Antibody substitutions against a Sumerlaeota nucleotidyl transferase domain

The target is a polymerase nucleotidyl transferase domain-containing protein from unclassified Candidatus Sumerlaeota.

Target sequence (unprefixed residues): MTVRNRNIDISDEKIEAFCRKWKIRELSLFGSVLREDFGPESDVDFLVVFAPEANWSLLDVIGAEQELSALLGRPVDLVEKQVVKNSANWIRRRHILNTARTVYDG

Starting antibody Fv (heavy chain H:, light chain L:, each numbered sequentially): VH: EVQLAESGGGLVQPGGSLRLSCAASGFNIGDYTMHWVRQVTGNGLEWVSTITRSGFIFYSDSVKGRFTVSRENAKNALFLQINGLRAGDTAVYYCARLTHTYFKANLLWGRGTLVTVSS VL: DIQMTQSPSSLSASLGDRVTITCRASQTIGIDLNWYQQKPGKAPKLLIYGASILAIGVPSRFSGSGSGTDFTLTISSLQPEDFATYYCQQLDKGLRVTFGQGTRLEIK

Here is the predicted structure of the unmutated complex.
């Protein structure tokens, strides 16, 4: 079940196609897009879980970000969920993991 | 034109502290993952710390608990607070941009700032 | 952390020689590997990123290859300005970065 919010609206078909192309198992919104202070110049933050077989390089992930940014018409940050789990700043880590809203689950 | 400039190094006693600064020019520091790397004279490069463009922080095991990285986007600057200094922390400290970003593929190193821990 | 082991630690070679430096990761890193050249008193200079992509302004005699755990930097015809120390660096997507111990290239 895809979660949508008032700050962005994208078709389930476009999200599914993007996630299938990039071998994404889970895609979630986090950060300012979930809050009332989200503005027209704010980045849209996504947590991503890639399938184990994806093996994407840094350049591949940058390409995926650019493609999703084009689909949304605004800047996108695509952050692997494991990056958040492994970060040293535990308060931010806990908050993000507890408040993220899933928009695709493969 | 695109530059990183470190400062704040100097001579310090064991157990002491310093705050290293890294000023970025020609780009917005908050758009990039930034790193601190150090080098003992004549020796290899050792990664110290990372702050991602989204604000996630990582430390090498050798400095964890003693060093703190931070970024102030309004000042276009990166900082490294270095505490509990030991002789083994004597090195040139670089700030660096070691990964690609959304729009740029250029990697960048600063000039370095020397930290000397004397007994 | 991922350990990076370079071979050899030092190398002497003549002008015009083909020089090969290897780097091995303790676990697979895909193609997330950079090569740097560093001359005394200078910051490292990027040569290769993404295992095989030549950085802007780097002469075509430099090349990189490999994926997974085994990587190679090649200089096809050694020039006098290539006297330097070379480092590989894994990126782990830019998070926990590690460097090889370096290879000092000396010209006979």
């Amino acid at each position: 079940m895809t979660v949508r919010n008032r700050n962005i609206d994208i078709s389930d078909e476009k999200i599914e196609a993007f996630c299938r192309k990039w071998k994404i198992r889970e895609l979630s919104l986090f950060g300012s897009v979930l809050r009332e202070d989200f503005g027209p110049e704010s980045d849209v933050d996504f947590l991503v879980v890639f399938a184990p077989e994806a093996n994407w390089s840094l350049l591949d992930v940058i390409g995926a970000e650019q493609e999703l940014s084009a689909l949304l018409g605004r800047p996108v940050d695509l952050v692997e969920k494991q990056v958040v789990k492994n970060s040293a700043n535990w308060i931010r880590r806990r908050h993000i993991l507890n408040t993220a809203r899933t928009v695709y689950d493969g | 034109e695109v530059q990183l400039a470190e400062s704040g190094g100097g001579l310090v006693q064991p157990g002491g502290s310093l705050r290293l600064s890294c000023a970025a020019s020609g780009f917005n520091i908050g758009d990039y993952t930034m790193h601190w790397v150090r080098q003992v004279t004549g020796n290899g490069l050792e990664w110290v710390s990372t702050i991602t463009r989204s604000g996630f922080i990582f430390y090498s095991d050798s400095v964890k608990g003693r060093f703190t990285v931070s970024r102030e986007n309004a000042k276009n600057a990166l900082f490294l607070q270095i505490n509990g200094l030991r002789a083994g922390d004597t090195a040139v400290y670089y700030c660096a941009r070691l990964t690609h970003t959304y729009f740029k593929a250029n990697l960048l190193w600063g000039r370095g700032t020397l930290v000397t821990v004397s007994s | 952390d991922i350990q990076m082991t370079q071979s050899p630690s030092s190398l002497s070679a003549s002008l015009g020689d083909r020089v090969t430096i290897t780097c091995r990761a303790s676990q697979t890193i895909g193609i997330d590997l950079n090569w740097y050249q560093q001359k005394p008193g200078k910051a490292p200079k990027l040569l290769i990123y993404g295992a095989s992509i030549l950085a802007i302004g780097v002469p075509s005699r430099f090349s990189g290859s490999g994926s997974g755990t085994d990587f190679t930097l090649t200089i096809s015809s050694l020039q006098p300005e290539d006297f330097a120390t070379y480092y590989c660096q894994q990126l782990d997507k830019g998070l926990r970065v590690t460097f090889g111990q370096g290879t000092r290239l000396e010209i006979k």

All structures and binding effects here are model predictions, not experimental findings.

Q: Is L:K93R/L:G94F predicted to weaken or strengthen binding to the target?

A: Strengthen it. In CDR-L3, arginine keeps the lysine's salt bridge to E80, while its broader tip and long stem add a hydrogen bond to the W56 backbone and packing against L58 and V61. Phenylalanine rests on E80 and Q82, where glycine made no lasting contact. The added coverage probably outweighs L:L95 leaving V83, though neither substitution can be credited alone. This variant becomes the parent.

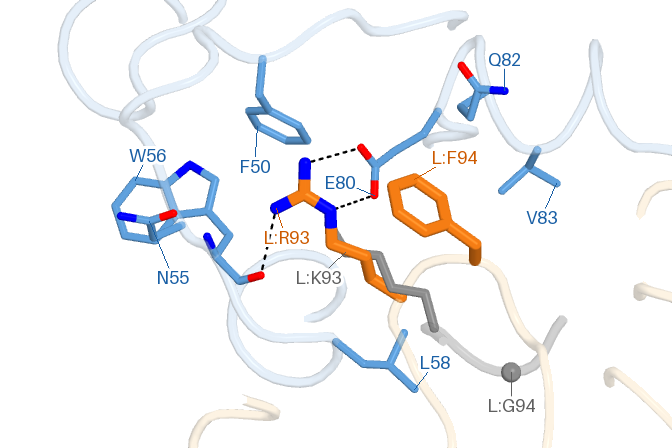
L:K93R/L:G94F near W56, E80 and Q82, with old side chains gray, new ones orange and target residues blue. Each close-up shows one of several predicted models, with close polar atoms joined by dashes; some don't hold up in repeat predictions, and the text doesn't count them.

Q: Will H:S54H/L:I31K let the binder engage the target more strongly in the model?

A: Yes, more strongly. In CDR-H2, histidine preserves the serine's hydrogen bonds to D77 and, through its backbone, R92, and lays its ring against F30 and D45. Neighbouring H:R53, already paired with D77, trades E65 for D43 and D45. In CDR-L1, lysine only grazes L59, which isoleucine packed against. A closer fit to the aspartate cluster is a plausible explanation, and both substitutions carry forward.

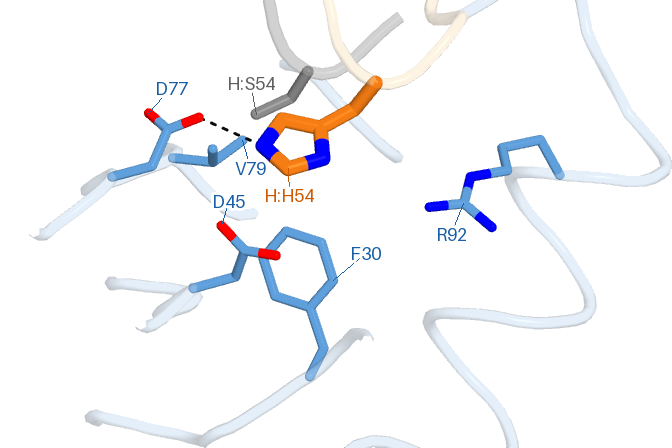
H:S54H beside F30, D45, D77 and R92.

Q: Which direction does predicted binding move with H:G55E?

A: Upward. This CDR-H2 position hydrogen bonds to N89 through its backbone both before and after, and the glutamate side chain finds no steady partner. H:H54 does gain a hydrogen bond to D45, so replacing a flexible glycine may settle the loop. The substitution joins the parent.

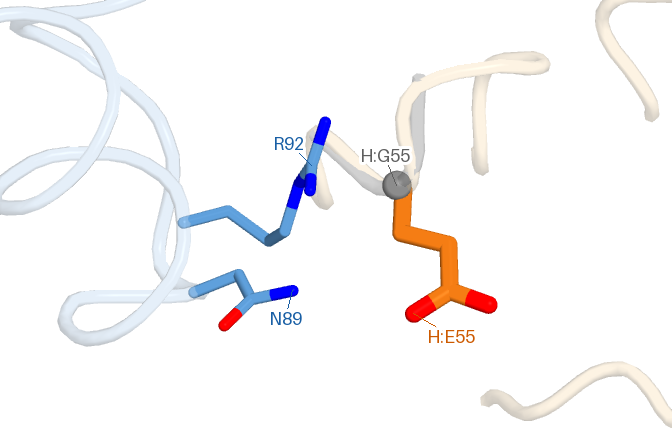
H:G55E near N89 and R92.

Q: Hypothetically, would H:H100K/H:T101G/L:D32S/L:L91I make this binder worse or better at binding?

A: Better, by prediction. In CDR-H3, histidine only skimmed L59 and I62, whereas lysine lies along I62 and forms a salt bridge with E65. H:101 remains peripheral. In CDR-L1, serine gives up the aspartate's contacts with L58, keeps its hydrogen bond to the L59 backbone, packs on L59 and bonds to S57. L:91 in CDR-L3 stays against L58, which H:A105 now also meets, while L:R93 leaves L58 and bonds to the A54 backbone. Pairing one charge and removing another from beside the leucines could both help. All four enter the parent.

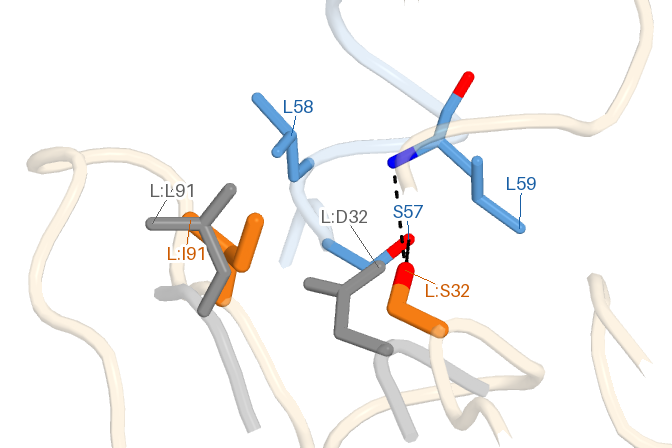
L:D32S/L:L91I beside S57, L58 and L59.

Q: Is L:S32V expected to weaken or strengthen binding?

A: Neither; it holds steady. Valine cannot make the serine's hydrogen bonds to S57 and the L59 backbone, but it packs against both L58 and L59. Hydrophobic contact appears to compensate, suggesting that either kind of small, uncharged side chain fits. The parent keeps serine.

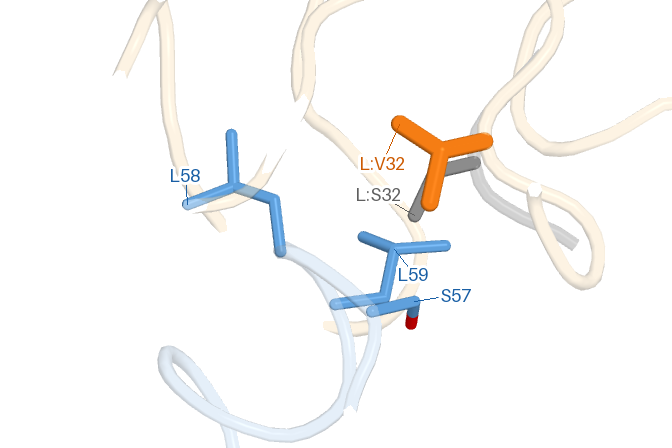
L:S32V against S57, L58 and L59.

Q: Will L:S32D/L:I91L give stronger predicted engagement?

A: No, weaker. Both positions revert to their starting residues. Aspartate bonds to the backbones of L58 and L59 but loses the serine's bond to S57, leucine still packs on L58, and L:R93 lets go of the A54 backbone. Since valine also lacked the S57 bond without penalty, the likelier costs are a charge beside hydrophobic residues or a poorer shape at L:91. The parent stands.

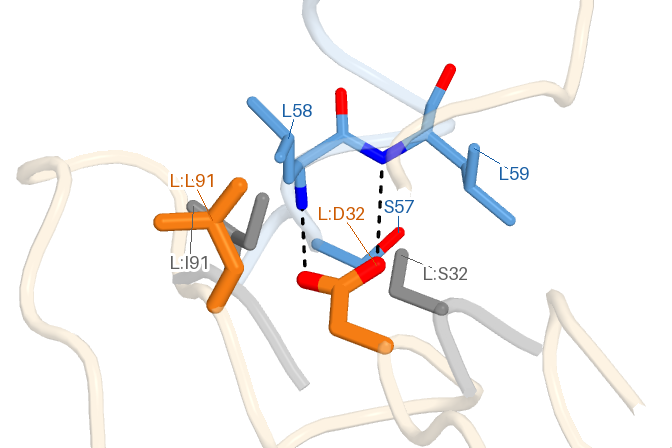
L:S32D/L:I91L next to S57, L58 and L59.

Q: Which way does modelled binding move with H:H54R/H:K100R/L:D92L/L:R93N?

A: Sharply downward. H:R54 forms salt bridges with D43, D45 and D77 but lacks the histidine's packing on F30 and D45. H:R100 retains the contacts with I62 and E65, and L:L92 in CDR-L3 picks up S57. The shorter, neutral L:N93 loses E80 and A54, and L:S32 disengages from S57 and L59. These light-chain losses may dominate, although crowding another arginine beside H:R53 could also hurt. None is kept.

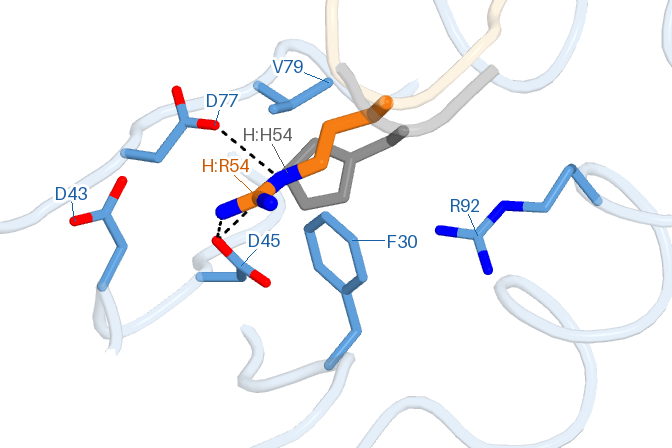
H:H54R among F30, D43, D45 and D77.

Q: Would H:A105V/L:G50W hypothetically make binding worse or better?

A: Worse, the model predicts. Valine in CDR-H3 extends the alanine's packing from L58 to L59, and tryptophan in CDR-L2 presses on L59, which glycine hardly reached. Meanwhile L:S32 loses its hydrogen bond to the L59 backbone. The extra bulk may push these leucines out of a seat that is already snug. The parent is unchanged.

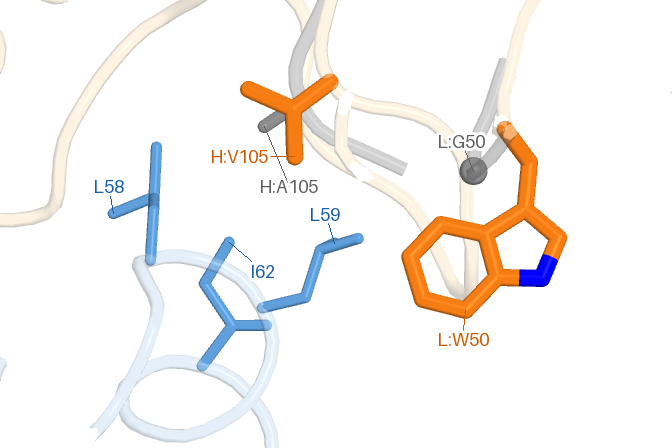
H:A105V/L:G50W around L58, L59 and I62.

Q: Does H:R53F/H:Y102Q/L:D92S/L:R93E weaken or strengthen computed binding?

A: It weakens it greatly. Phenylalanine rests on D77 but cannot reproduce the salt bridges from H:R53 to D43, D45 and D77. Glutamate at L:93 loses E80 and A54, and its charge should repel E80. H:102 in CDR-H3 only brushes Q66 either way, and L:S92 adds contact with S57. Stripping positive charge from two acidic sites is the likely cause, and the variant is dropped.

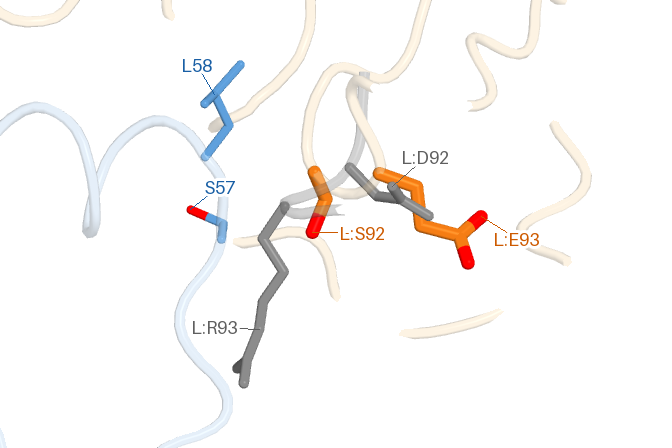
L:R93E/L:D92S near S57 and L58, with the parent laid onto the new pose.

Q: Will H:F103G/L:D92S let the binder engage more strongly, as modelled?

A: No, about as strongly. H:103 in CDR-H3 scarcely meets L59 with or without its ring, and L:92 stays at the fringe of L58. Neither side chain seems to bear much load, which also makes L:D92S an unlikely cause of the preceding drop. The parent stays.

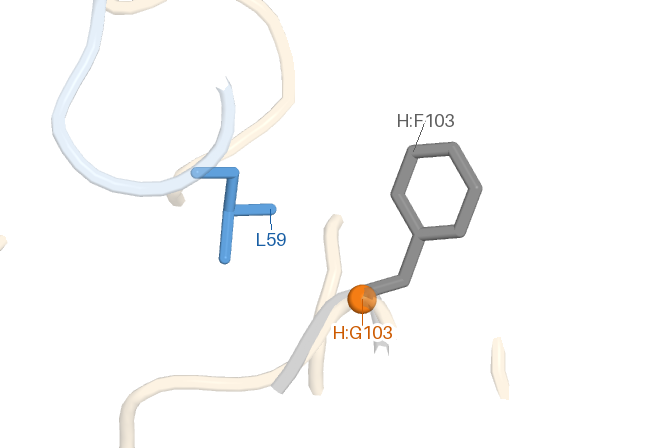
H:F103G near L59.

Q: In which direction does H:R53F/L:R93K move predicted binding?

A: Far downward. Lysine preserves the packing and salt bridge with E80, giving up only the bond to the A54 backbone. Phenylalanine forfeits the salt bridges to D43, D45 and D77 and makes almost no contact in return. With the E80 pairing intact, suspicion falls mainly on losing H:R53, though that change is not tested alone. Both arginines remain in the parent.

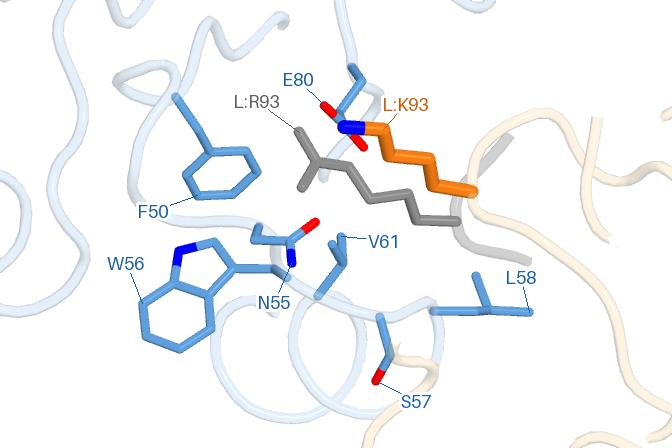
L:R93K near W56, L58, V61 and E80.

Q: Hypothetically, would H:F103W make this a worse or a better binder?

A: Neither, in the prediction. The larger ring packs against L59, where phenylalanine made only glancing contact. Glycine was tolerated too, so this position probably lies on the rim, where extra hydrophobic surface earns little. The parent keeps phenylalanine.

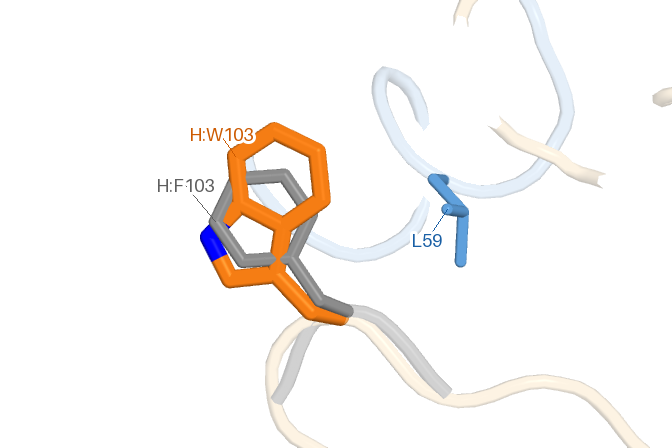
H:F103W beside L59.

Q: Is H:F56T/L:D92L predicted to weaken or strengthen binding?

A: Weaken it, by a wide margin. In CDR-H2, H:F56 packs among V79, V84, S87 and I96, but the smaller, more polar threonine reaches only V84 and S87. The hydrogen bonds from H:H54 to D45 and from L:R93 to A54 also disappear. L:92 remains marginal to L58, so an underfilled hydrophobic pocket is the more convincing explanation, although leucine is not cleared. The variant is set aside.

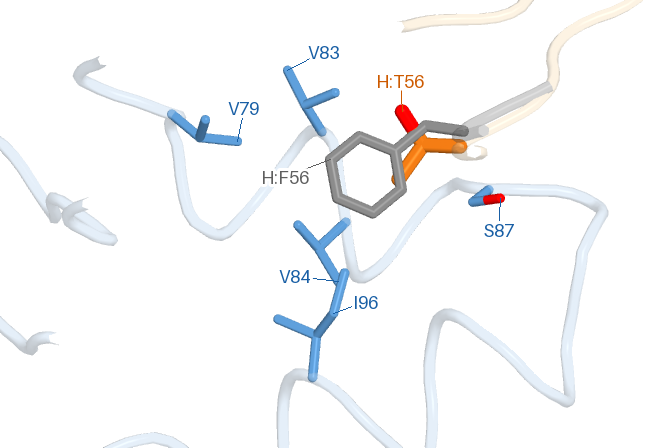
H:F56T among V79, V84, S87 and I96.

Q: Will H:Y102L produce stronger engagement in the model?

A: No, about the same. Leucine packs against Q66, which tyrosine only brushed. A nonpolar side chain presumably gains little from lying against a polar glutamine, and the parent retains tyrosine.

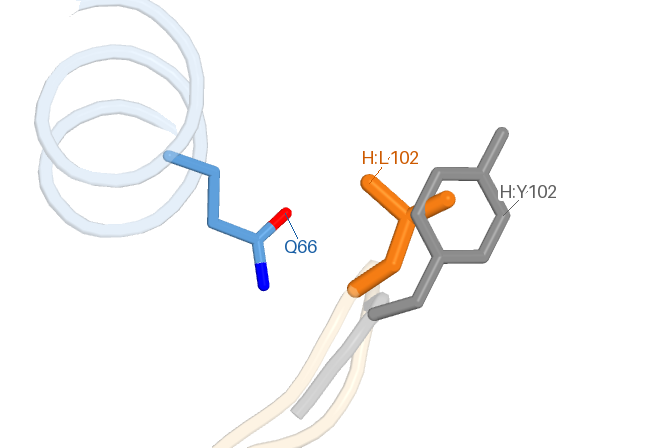
H:Y102L next to Q66.

Q: Where does predicted binding go with H:I57T/L:I29L?

A: Nowhere; it stays flat. In CDR-H2, threonine exchanges the isoleucine's packing on A88 and N89 for a hydrogen bond to the N89 backbone. The main-chain bonds from H:57 to S87 and A88 survive and may matter more than the side chain. L:29 in CDR-L1 remains at the edge of S57. Neither substitution is adopted.

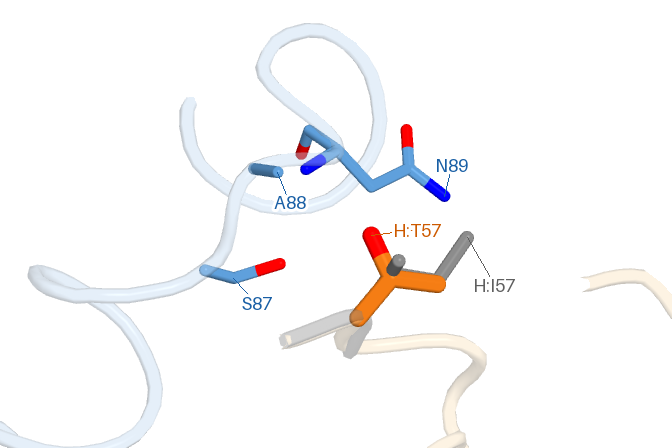
H:I57T alongside S87, A88 and N89.

Q: Would H:Y102P/H:F103G hypothetically leave binding worse or better?

A: Neither better nor worse, as computed. Proline and glycine have only slight contact with Q66 and L59 respectively, as did the aromatic residues they replace. Removing both rings without a clear penalty suggests that this stretch of CDR-H3 contributes little. The parent is retained.

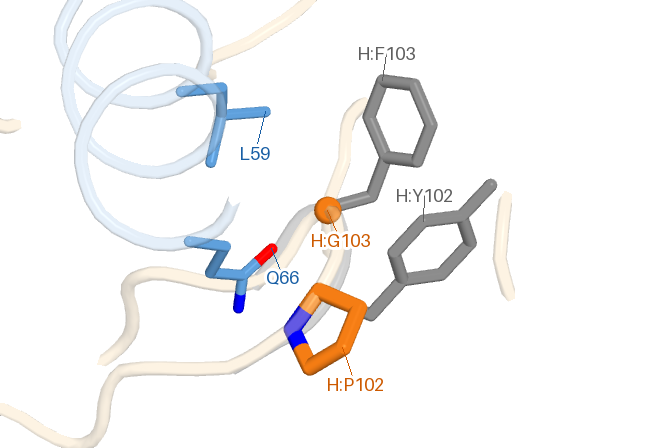
H:Y102P/H:F103G near Q66 and L59.

The best design overall is the fourth variant, which carries H:S54H/H:G55E/H:H100K/H:T101G and L:I31K/L:D32S/L:L91I/L:K93R/L:G94F. It is predicted to bind far better than the starting antibody, and its interface is modelled with confidence.

Final sequence: VH: EVQLAESGGGLVQPGGSLRLSCAASGFNIGDYTMHWVRQVTGNGLEWVSTITRHEFIFYSDSVKGRFTVSRENAKNALFLQINGLRAGDTAVYYCARLTKGYFKANLLWGRGTLVTVSS VL: DIQMTQSPSSLSASLGDRVTITCRASQTIGKSLNWYQQKPGKAPKLLIYGASILAIGVPSRFSGSGSGTDFTLTISSLQPEDFATYYCQQIDRFLRVTFGQGTRLEIK

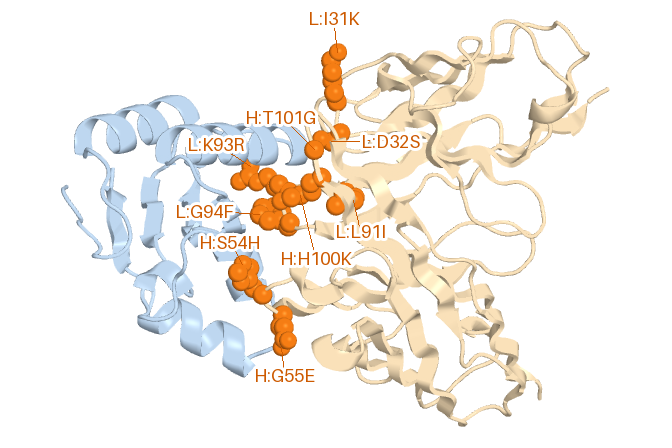
The final complex, with the target pale blue, the binder pale orange and side chains that differ from the start as orange spheres.

The predictions favor meeting this target's acidic sites with long, positive side chains: H:R53 at D43, D45 and D77, H:K100 at E65, and L:R93 at E80. They also favor an aromatic anchor, H:F56, among V79, V84 and I96. Around it, CDR-H2 supplies the polar ring of H:H54 at F30, D45 and D77, glutamate in place of glycine at H:55, main-chain hydrogen bonds to S87, A88 and N89, and packing from H:F58 and H:Y59. L:F94 adds aromatic cover over Q82 and V83.

Around L58 and L59, the models prefer a compact fit, with serine or valine at L:32, isoleucine at L:91, and small residues at H:105 and L:50. H:102 and H:103 accept varied side chains with little predicted effect. The changes to avoid, each inferred from variants with several substitutions, are removing the positive charge at H:53 or L:93, shrinking H:F56, returning aspartate to L:32 and crowding the target's two leucines.